A binder to this site on ribonuclease H from Microvirga faces a mixed chemical problem. Aromatic and aliphatic side chains lie among charges of both signs, small hydroxyl groups and glycine-rich loops, so covering the greasy parts risks stripping water from polar groups that then need new partners.

The target sequence is MPAIMGSALIYTDGACIGSGGGCPGGYAALVLLDGREQIIIGQSLATTSSAMELMGVISALEALPAHTPAEIYSDSQYVVIGVTERLPWWRSRGWRIIKGGKLANKNLWQRLSALQEERSIAWHWLKGHAGDPRNERVHALAYGQACLAAATRGRG

The starting design, a helical minibinder of 73 residues, is MSEREREIRRMRQEFEEAMDELEKRARKVEDPEKRKDALQAARDYRDEVRDNPEMVVSEGLFMIRDAEDLINQ

This is the structural model for those sequences.
């Protein structure tokens, strides 16, 4: 099945630690392609959970060759509903949610929109805490990155 | 009441409860500029949903997350 061998399976997550603006955060993705597993992680000293959830997906897709089809699993309603139900409307309306208001994370949504236009993506929403082992693994990886960012910020 | 109207009513109720909670949290924010921005965002989102109730189904989640991000930034 050539199409299956060319498709990536992707699990993603993002997390932040603490309260107040600009919290330490992290993101992670597991990318399975051609019988290989790649782990992608990253962190920010000051960010939001919304931005990290988006970065998990963006970083995974950016690691793929262009036009590589993907199946993406996420328990983030923010990401999945945004990409499957809202992107075309936001794009056609100048990237605004309401009159006079700006779309939060506009630049990240624009990056994700461009990446989605390059390839076929199937989106799979996972119910959180449902025991999927790969979803649990990306949760742990993203949280671990947020903890490392928090520790770094505390030293500086 | 139609299924669509029932969905709008349910989502609007969830949205209003989330905005109530976010306003409570925003009033406790010490930075007066962050507090002002968060409270104004909640007010603006409520006005938009009041004027266009159907948008709560499509945009409510993103309004809630935007307001949360303002409190936490």
């Amino acid at each position: 099945m050539p199409a299956i061998m060319g498709s990536a399976l992707i699990y993603t997550d993002g997390a932040c630690i603490g309260s107040g603006g600009g919290c330490p955060g992290g993101y992670a993705a597991l990318v399975l392609l051609d019988g290989r597993e790649q782990i992608i992680i990253g962190q920010s000293l000051a960010t939001t959970s919304s931005a990290m959830e988006l970065m998990g997906v963006i970083s995974a897709l950016e690691a793929l060759p262009a036009h590589t089809p993907a199946e993406i699993y996420s328990d983030s309603q923010y990401v999945v509903i945004g990409v499957t139900e809202r992107l075309p409307w936001w794009r056609s309306r100048g990237w605004r949610i309401i009159k006079g208001g700006k779309l939060a994370n506009k630049n990240l949504w624009q990056r994700l929109s461009a990446l989605q236009e390059e390839r076929s993506i199937a989106w799979h929403w996972l119910k959180g805490h449902a025991g999927d082992p790969r979803n649990e693994r990306v949760h742990a990886l993203a949280y671990g990155q947020a903890c490392l960012a928090a520790a770094t910020r505390g030293r500086g | 009441m139609s299924e669509r109207e029932r969905e709008i009513r349910r989502m609007r109720q969830e949205f209003e409860e989330a905005m109530d909670e976010l306003e409570k949290r925003a009033r406790k924010v010490e930075d007066p500029e962050k507090r002002k921005d968060a409270l104004q965002a909640a007010r603006d989102y409520r006005d938009e949903v009041r004027d266009n109730p159907e948008m709560v189904v499509s945009e409510g989640l993103f309004m809630i997350r935007d307001a949360e991000d303002l409190i936490n930034q």

Every structure here, and every gain, loss or tie, is estimated by computation rather than measured. Each trial edits the incumbent, the best design so far, and is compared with it.

## Trial 1: E33K

For binding to the target, is E33K an upgrade or a downgrade? Neither; the prediction is a sideways move. On binder helix 2, neither glutamate nor lysine keeps a lasting contact with the target, which probably explains why reversing the charge matters so little. The starting design remains the incumbent.

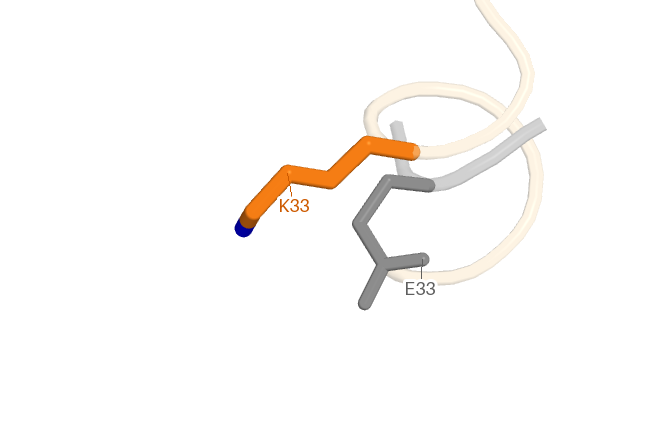
The E33K edit has its old side chain in gray and its new one in orange, with no target residue, blue in other close-ups, near enough to draw. Throughout, dashed lines are the polar contacts of just the one model drawn; the text goes by what most predictions agree on, which may be fewer bonds.

## Trial 2: E48Q

Does E48Q weaken or strengthen the association with the target? It is predicted to weaken it. E48, on binder helix 2, rests against target I98, whereas the glutamine variant cannot be placed reliably on the target. The two side chains are similar in size, so the lost charge may matter, though no contact confirms this.

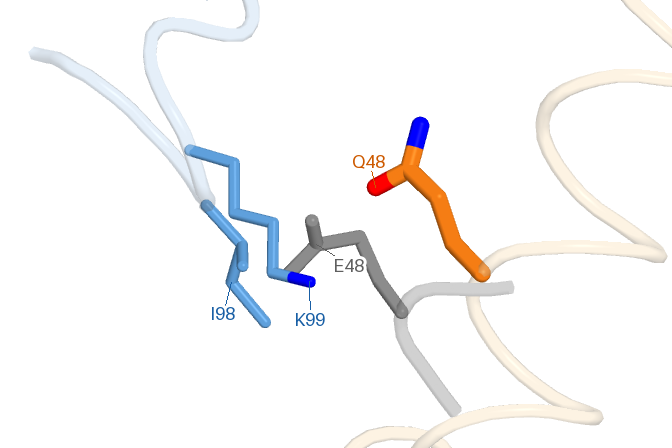
The E48Q edit is shown with target I98 and K99.

## Trial 3: D69H

What's the verdict on D69H? Unfavourable, with weaker binding expected. D69, on binder helix 3, lies against target T48 and hydrogen-bonds to target S50. With histidine, the arrangement of the complex is uncertain. A bulkier, mostly neutral ring plausibly fits among these hydroxyl groups less well than a compact carboxylate.

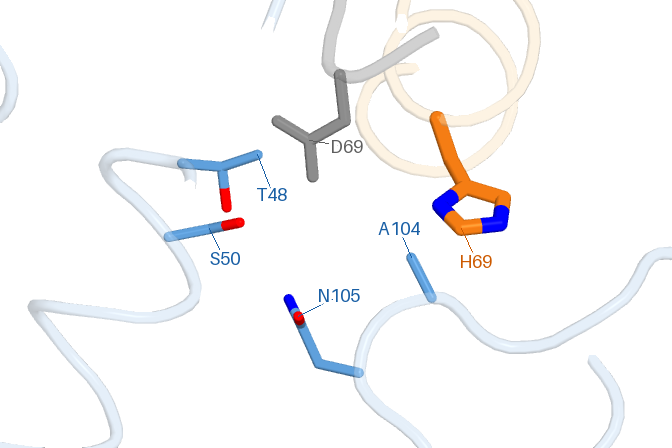
The D69H edit appears beside target T48, S50, A104 and N105.

## Trial 4: A67V

Where does A67V belong: stronger binder, weaker binder, or no change? Stronger binder, as modelled. Neither alanine nor valine at this helix 3 position touches the target consistently, so direct contacts do not explain the gain. The larger side chain might improve the binder's own packing. A67V is carried forward in the new incumbent.

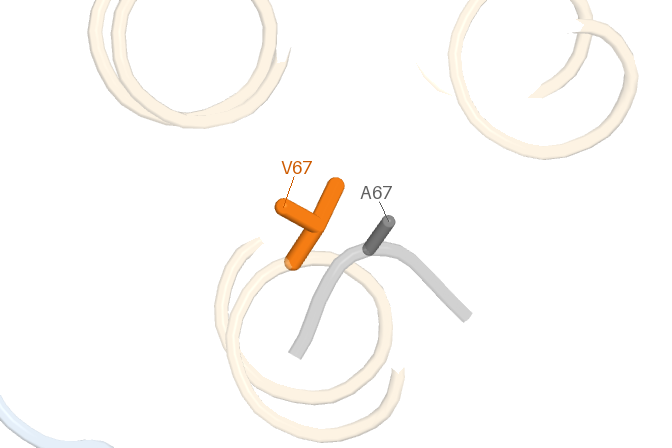
The A67V edit is shown with no target residue close enough to draw.

## Trial 5: M55Q

Does binding to the target drop with M55Q? Yes, predicted binding drops. M55, on binder helix 3, grazes target I97 and I98, while glutamine brushes only I98. A polar amide may be a poorer neighbour for these isoleucines, although such faint contacts offer little explanation.

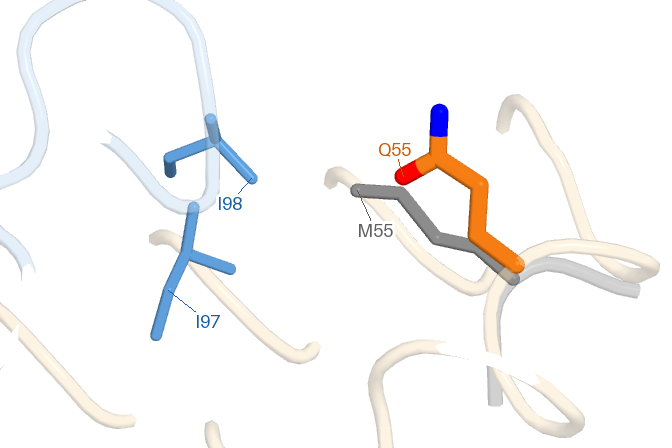
The M55Q edit is drawn with target I97 and I98.

## Trial 6: Y45F

Is Y45F positive, negative, or null for affinity? Strongly negative, by prediction. Y45, on binder helix 2, leans on target I97 and I98 and hydrogen-bonds to the backbone of target K102. Phenylalanine retains only the I98 contact, and binder E59 also loses its hydrogen bond to target W90 and its contact with target I97. The tyrosine hydroxyl seems to help hold this loop against the binder.

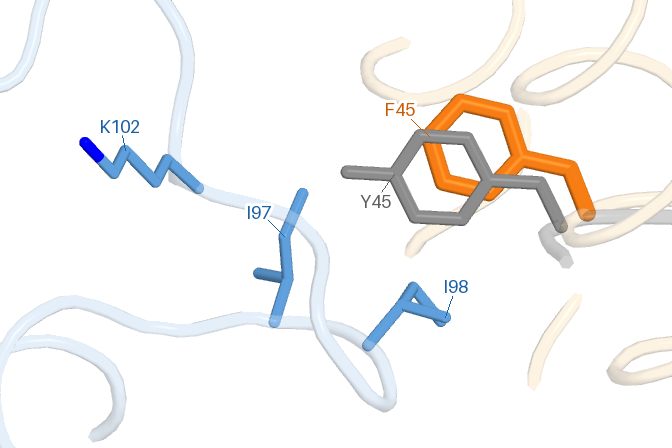
The Y45F edit appears with target I97, I98 and K102.

## Trial 7: R65E

Is R65E an upgrade or a downgrade for binding? Neither; it is computed to be about level. R65, on binder helix 3, hydrogen-bonds to target S49 and S50, forms a salt bridge with target E53 and lies against target Y78. Glutamate simply rests on S50 and Y78, while binder L61 gains contact with Y78. That packing may offset the lost polar bonds. The incumbent keeps its arginine.

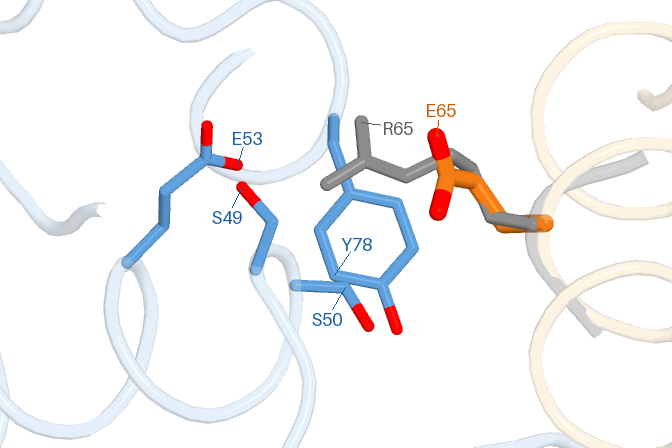
The R65E edit is shown among target S49, S50, E53 and Y78.

## Trial 8: D66L

Does D66L weaken or strengthen the association? It weakens it in the model. D66, on binder helix 3, touches target A104; leucine meets target L103 instead, and the binder shifts. Binder D37 and L70 reach target K102, but binder E59 leaves target W90 and I97, and binder L61 leaves target Q77. The new contacts apparently fail to repay those lost.

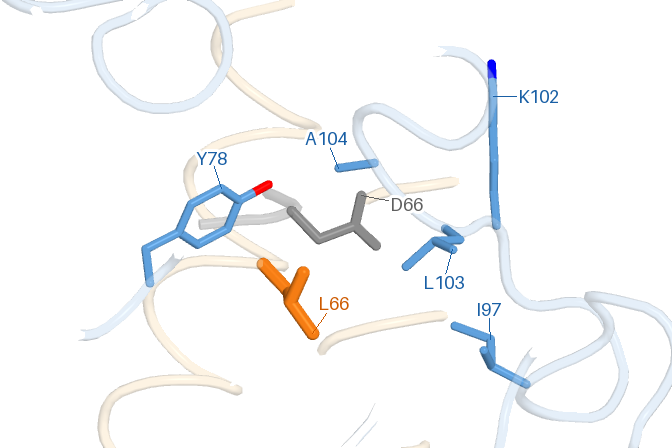
The D66L edit is drawn with target Y78, I97, K102, L103 and A104.

## Trial 9: E48D

What's the verdict on E48D? Very unfavourable, with much weaker predicted binding. Aspartate keeps the glutamate's contact with target I98 and even adds a salt bridge to target K99. However, binder E59 loses its hydrogen bond to target W90, and binder E59 and M63 both come away from target I97. Taken with E48Q, this suggests that the position needs both charge and reach.

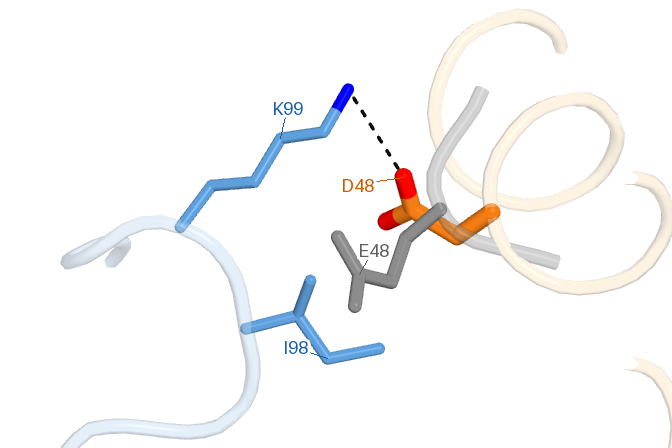
The E48D edit appears beside target I98 and K99.

## Trial 10: R65Q

Which bin fits R65Q: stronger binder, weaker binder, or no change? No real change is predicted. Glutamine gives up the arginine's polar bonds to target S49, S50 and E53, but sits against target S50 and Y78. As with glutamate, packing seems to be enough in this incumbent.

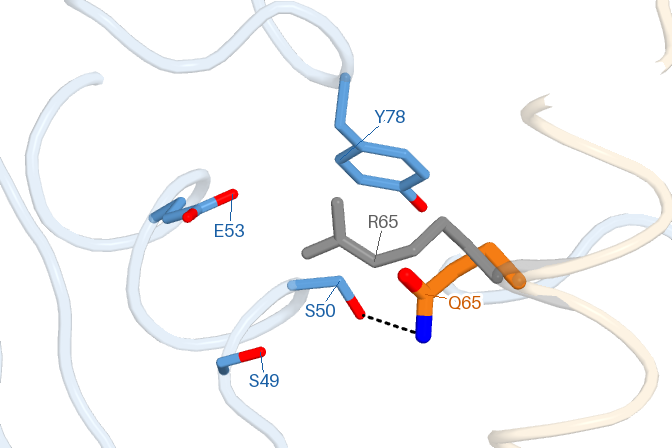
The R65Q edit is shown with target S49, S50, E53 and Y78.

## Trial 11: F62D

Does binding drop with F62D? Yes, it is expected to drop steeply. F62, on binder helix 3, nestles among target Y78, I81, G82, R86 and W90. The aspartate variant yields no dependable model of the complex. Replacing the ring probably leaves this largely nonpolar pocket unfilled, while offering it a charge that is costly to bury.

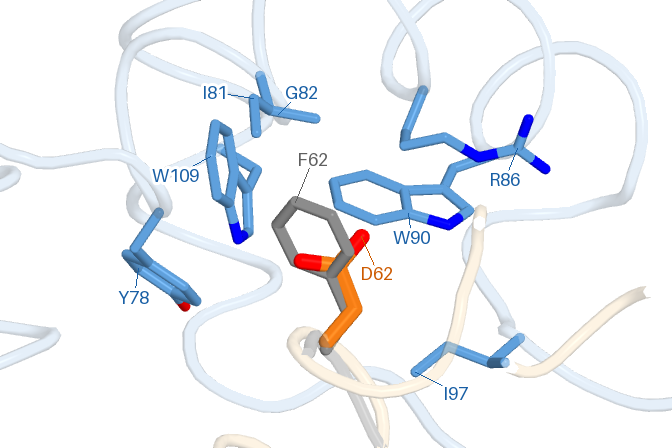
The F62D variant is laid onto the earlier design's pose, with target Y78, I81, G82, R86, W90, I97 and W109.

## Trial 12: M63W

How does M63W rate for affinity: positive, negative, or null? Negative, according to the prediction. M63, on binder helix 3, contacts target I97, whereas tryptophan contacts target I98. Binder D37 and D44 pick up target K102 and K99 respectively, but binder E59 parts from target W90 and I97, and binder L61 from target Q77. The large, rigid ring may disturb a fit that flexible methionine allows.

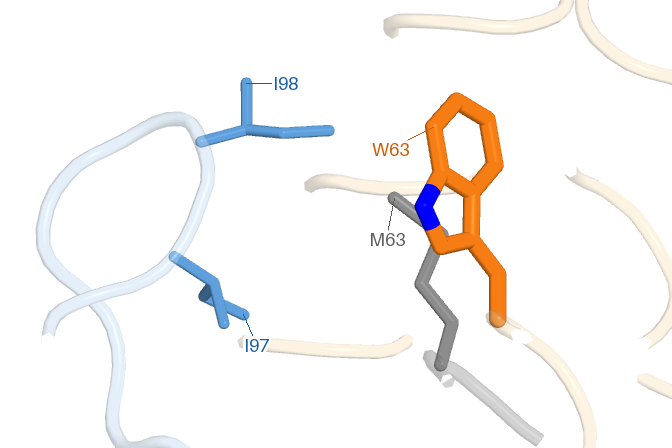
The M63W edit is drawn beside target I97 and I98.

## Trial 13: R65W

For binding, is R65W an upgrade or a downgrade? Neither; the modelled move is sideways. Tryptophan lies against target Q77 and Y78 without the arginine's polar bonds. Binder L61, D66 and D69 lose touch with target Q77, A104 and T48 respectively. The broad ring may compensate by covering Y78, which glutamate and glutamine also touch.

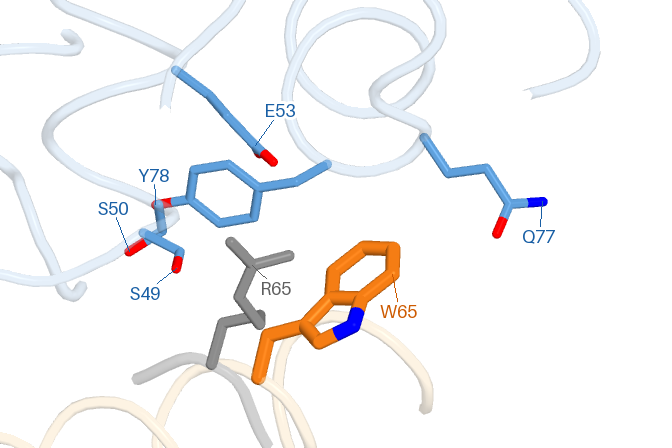
The R65W edit appears among target S49, S50, E53, Q77 and Y78.

## Trial 14: S58K

Does S58K weaken or strengthen the association? It is computed to strengthen it. S58, on binder helix 3, only skims target R86, while the longer, positive lysine forms a salt bridge with target E85. The binder shifts, pairing its D37 with target K102 and bringing its D44 against target I98. Binder Y45 leaves target I98, and binder E59 leaves target W90 and I97. The gain may come from the new charge pairs, the new placement or both. The incumbent is now A67V/S58K.

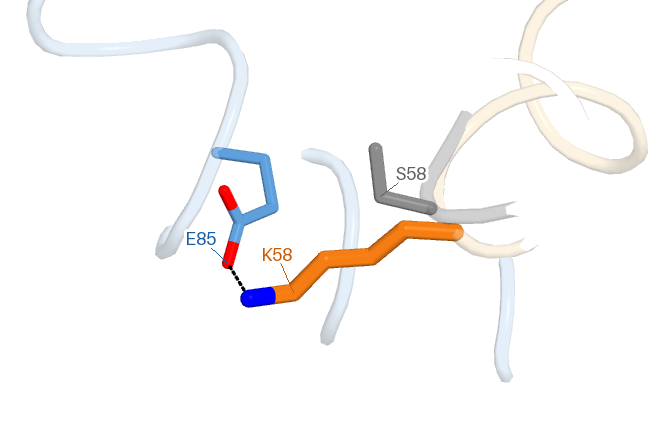
The S58K edit is shown with target E85, the old binder laid onto the new pose.

## Trial 15: E59S

What's the verdict on E59S? Favourable: predicted binding improves. E59, on binder helix 3, forms a salt bridge with target R86 but also presses against the like charge of target E85. Serine touches and hydrogen-bonds to R86, presumably keeping a useful partner while removing the repulsion. Binder F62 and L70 gain contact with target L103 and K102 respectively, while binder D44 leaves target I98. The incumbent becomes A67V/S58K/E59S.

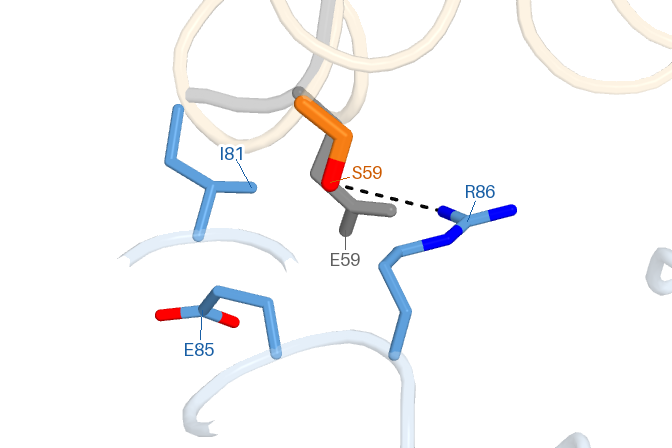
The E59S edit is drawn with target I81, E85 and R86.

## Trial 16: R65E

In this incumbent, does R65E give a stronger binder, a weaker binder, or no change? A far weaker binder, as predicted. Glutamate preserves the hydrogen bond to target S50 and the contact with target Y78, and binder K58 gains packing against target E85, but the salt bridge to target E53 is gone. The same edit is neutral in trial 7, so the repositioned binder may rely more heavily on that charge pair.

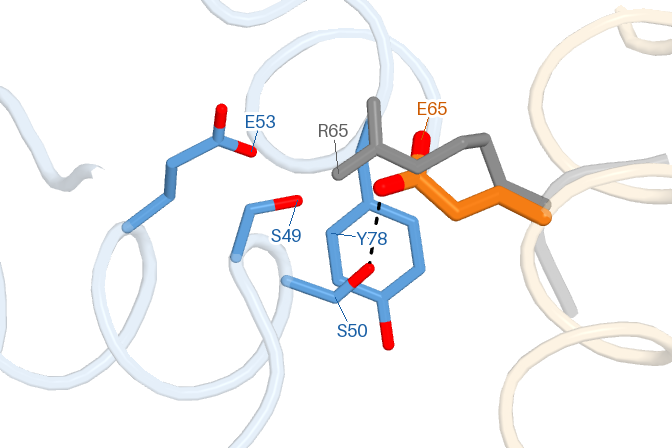
The R65E edit appears with target S49, S50, E53 and Y78.

## Trial 17: D51E

Is D51E positive, negative, or null for affinity? Null, most likely, going by the model. At this position on binder helix 2, either acid forms a salt bridge with target K99. The flexible lysine can probably accommodate the extra length. The incumbent retains D51.

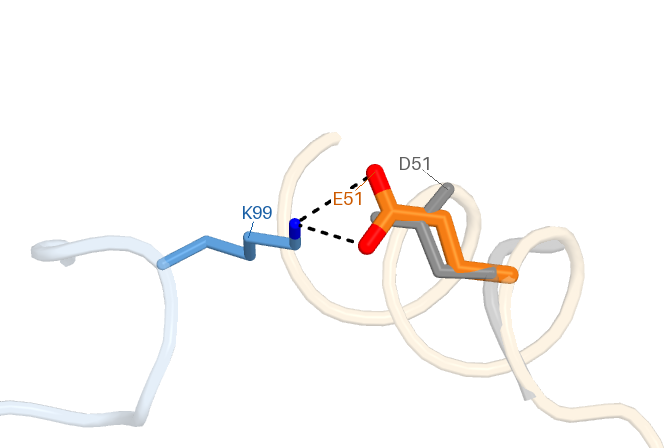
The D51E edit is shown beside target K99.

## Trial 18: F62N

Is F62N an upgrade or a downgrade for binding? A large predicted downgrade. Binder F62 now contacts target Y78, I81, G82, R86, W90, L103 and W109. Asparagine hydrogen-bonds to the Y78 backbone but touches only Y78, I81 and R86. Polar links rearrange too: target R86 trades binder E48 for binder Y45 and D66, binder D66 releases the backbone of target A104, and binder K58 pairs with target E85. These new bonds apparently cannot replace a buried ring.

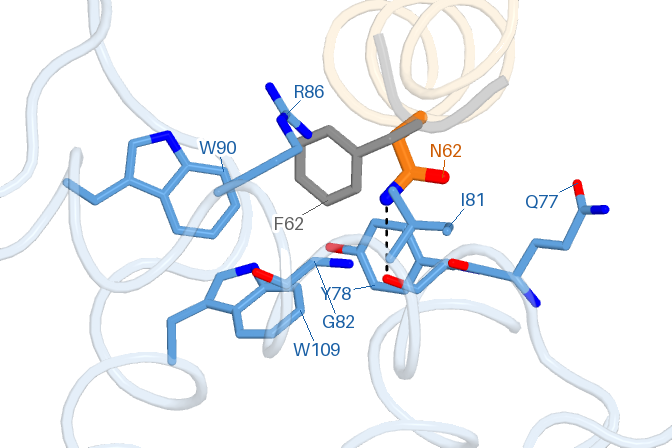
The F62N edit is drawn among target Q77, Y78, I81, G82, R86, W90 and W109.

## Trial 19: R65N

Does R65N weaken or strengthen the association? It is predicted to weaken it greatly. Like arginine, asparagine hydrogen-bonds to target S50 and touches target Y78, but it offers no salt bridge to target E53. Since a neutral amide suffers as the acid of trial 16 does, repulsion alone is an unlikely explanation. The common loss is arginine's long reach and positive charge.

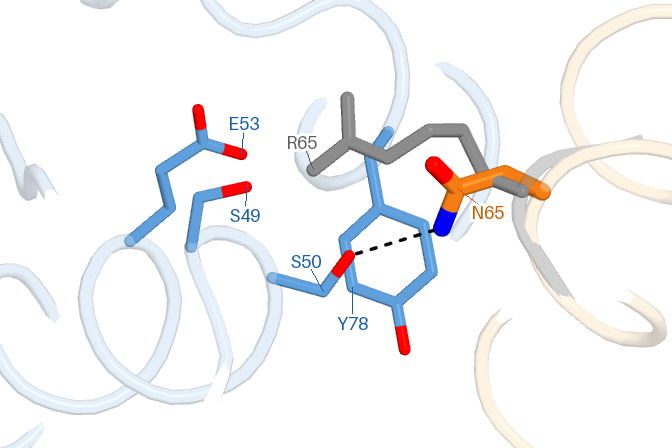
The R65N edit appears beside target S49, S50, E53 and Y78.

## What this target wants

The overall best design is A67V/S58K/E59S, which is predicted to bind far better than the start and has a confidently modelled interface.

Its sequence is MSEREREIRRMRQEFEEAMDELEKRARKVEDPEKRKDALQAARDYRDEVRDNPEMVVKSGLFMIRDVEDLINQ

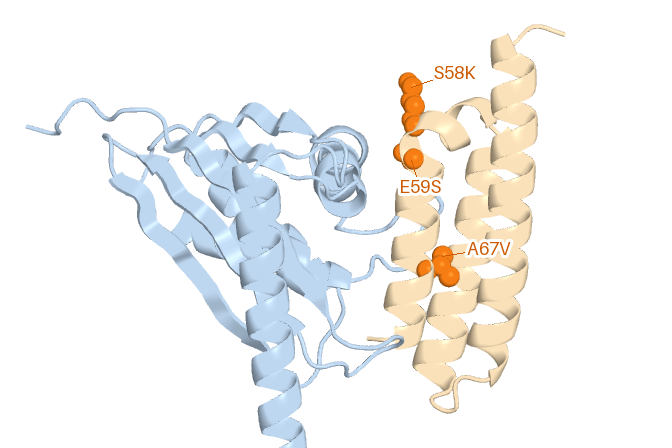
The whole final complex shows the target in pale blue and the binder in pale orange, with side chains that differ from the start as orange spheres.

The predictions favor an aromatic anchor surrounded by well-matched polar groups. On binder helix 3, F62 fills the pocket around target Y78, I81 and W90, and both small polar replacements are very costly. Binder position 65 is best left as arginine, paired with target E53, even though an earlier incumbent tolerates other residues there. Small acids are preferred at binder positions 66 and 69, where D66 hydrogen-bonds to the backbone of target A104, and D69 to target S50 and N105.

Near target E85 and R86, the models favor a small, neutral hydrogen-bonding residue at binder position 59 and lysine at 58, although the lysine's salt bridge is not among the final design's steady contacts. They also prefer methionine at binder positions 55 and 63 to the replacements tried, and valine at 67, which has no lasting target contact.

Binder helix 2 meets the target's isoleucine- and lysine-bearing loop with a tyrosine and several acids. Binder Y45 rests on target I97, and binder D37 and D51 pair with target K102 and K99 respectively, with either acid serving at 51. Binder E48 touches target I98 while pairing with target R86. The predictions argue against removing the hydroxyl of binder Y45, shortening or neutralising binder E48, crowding target E85 with an acid, or trading the aromatic anchor for extra polar bonds.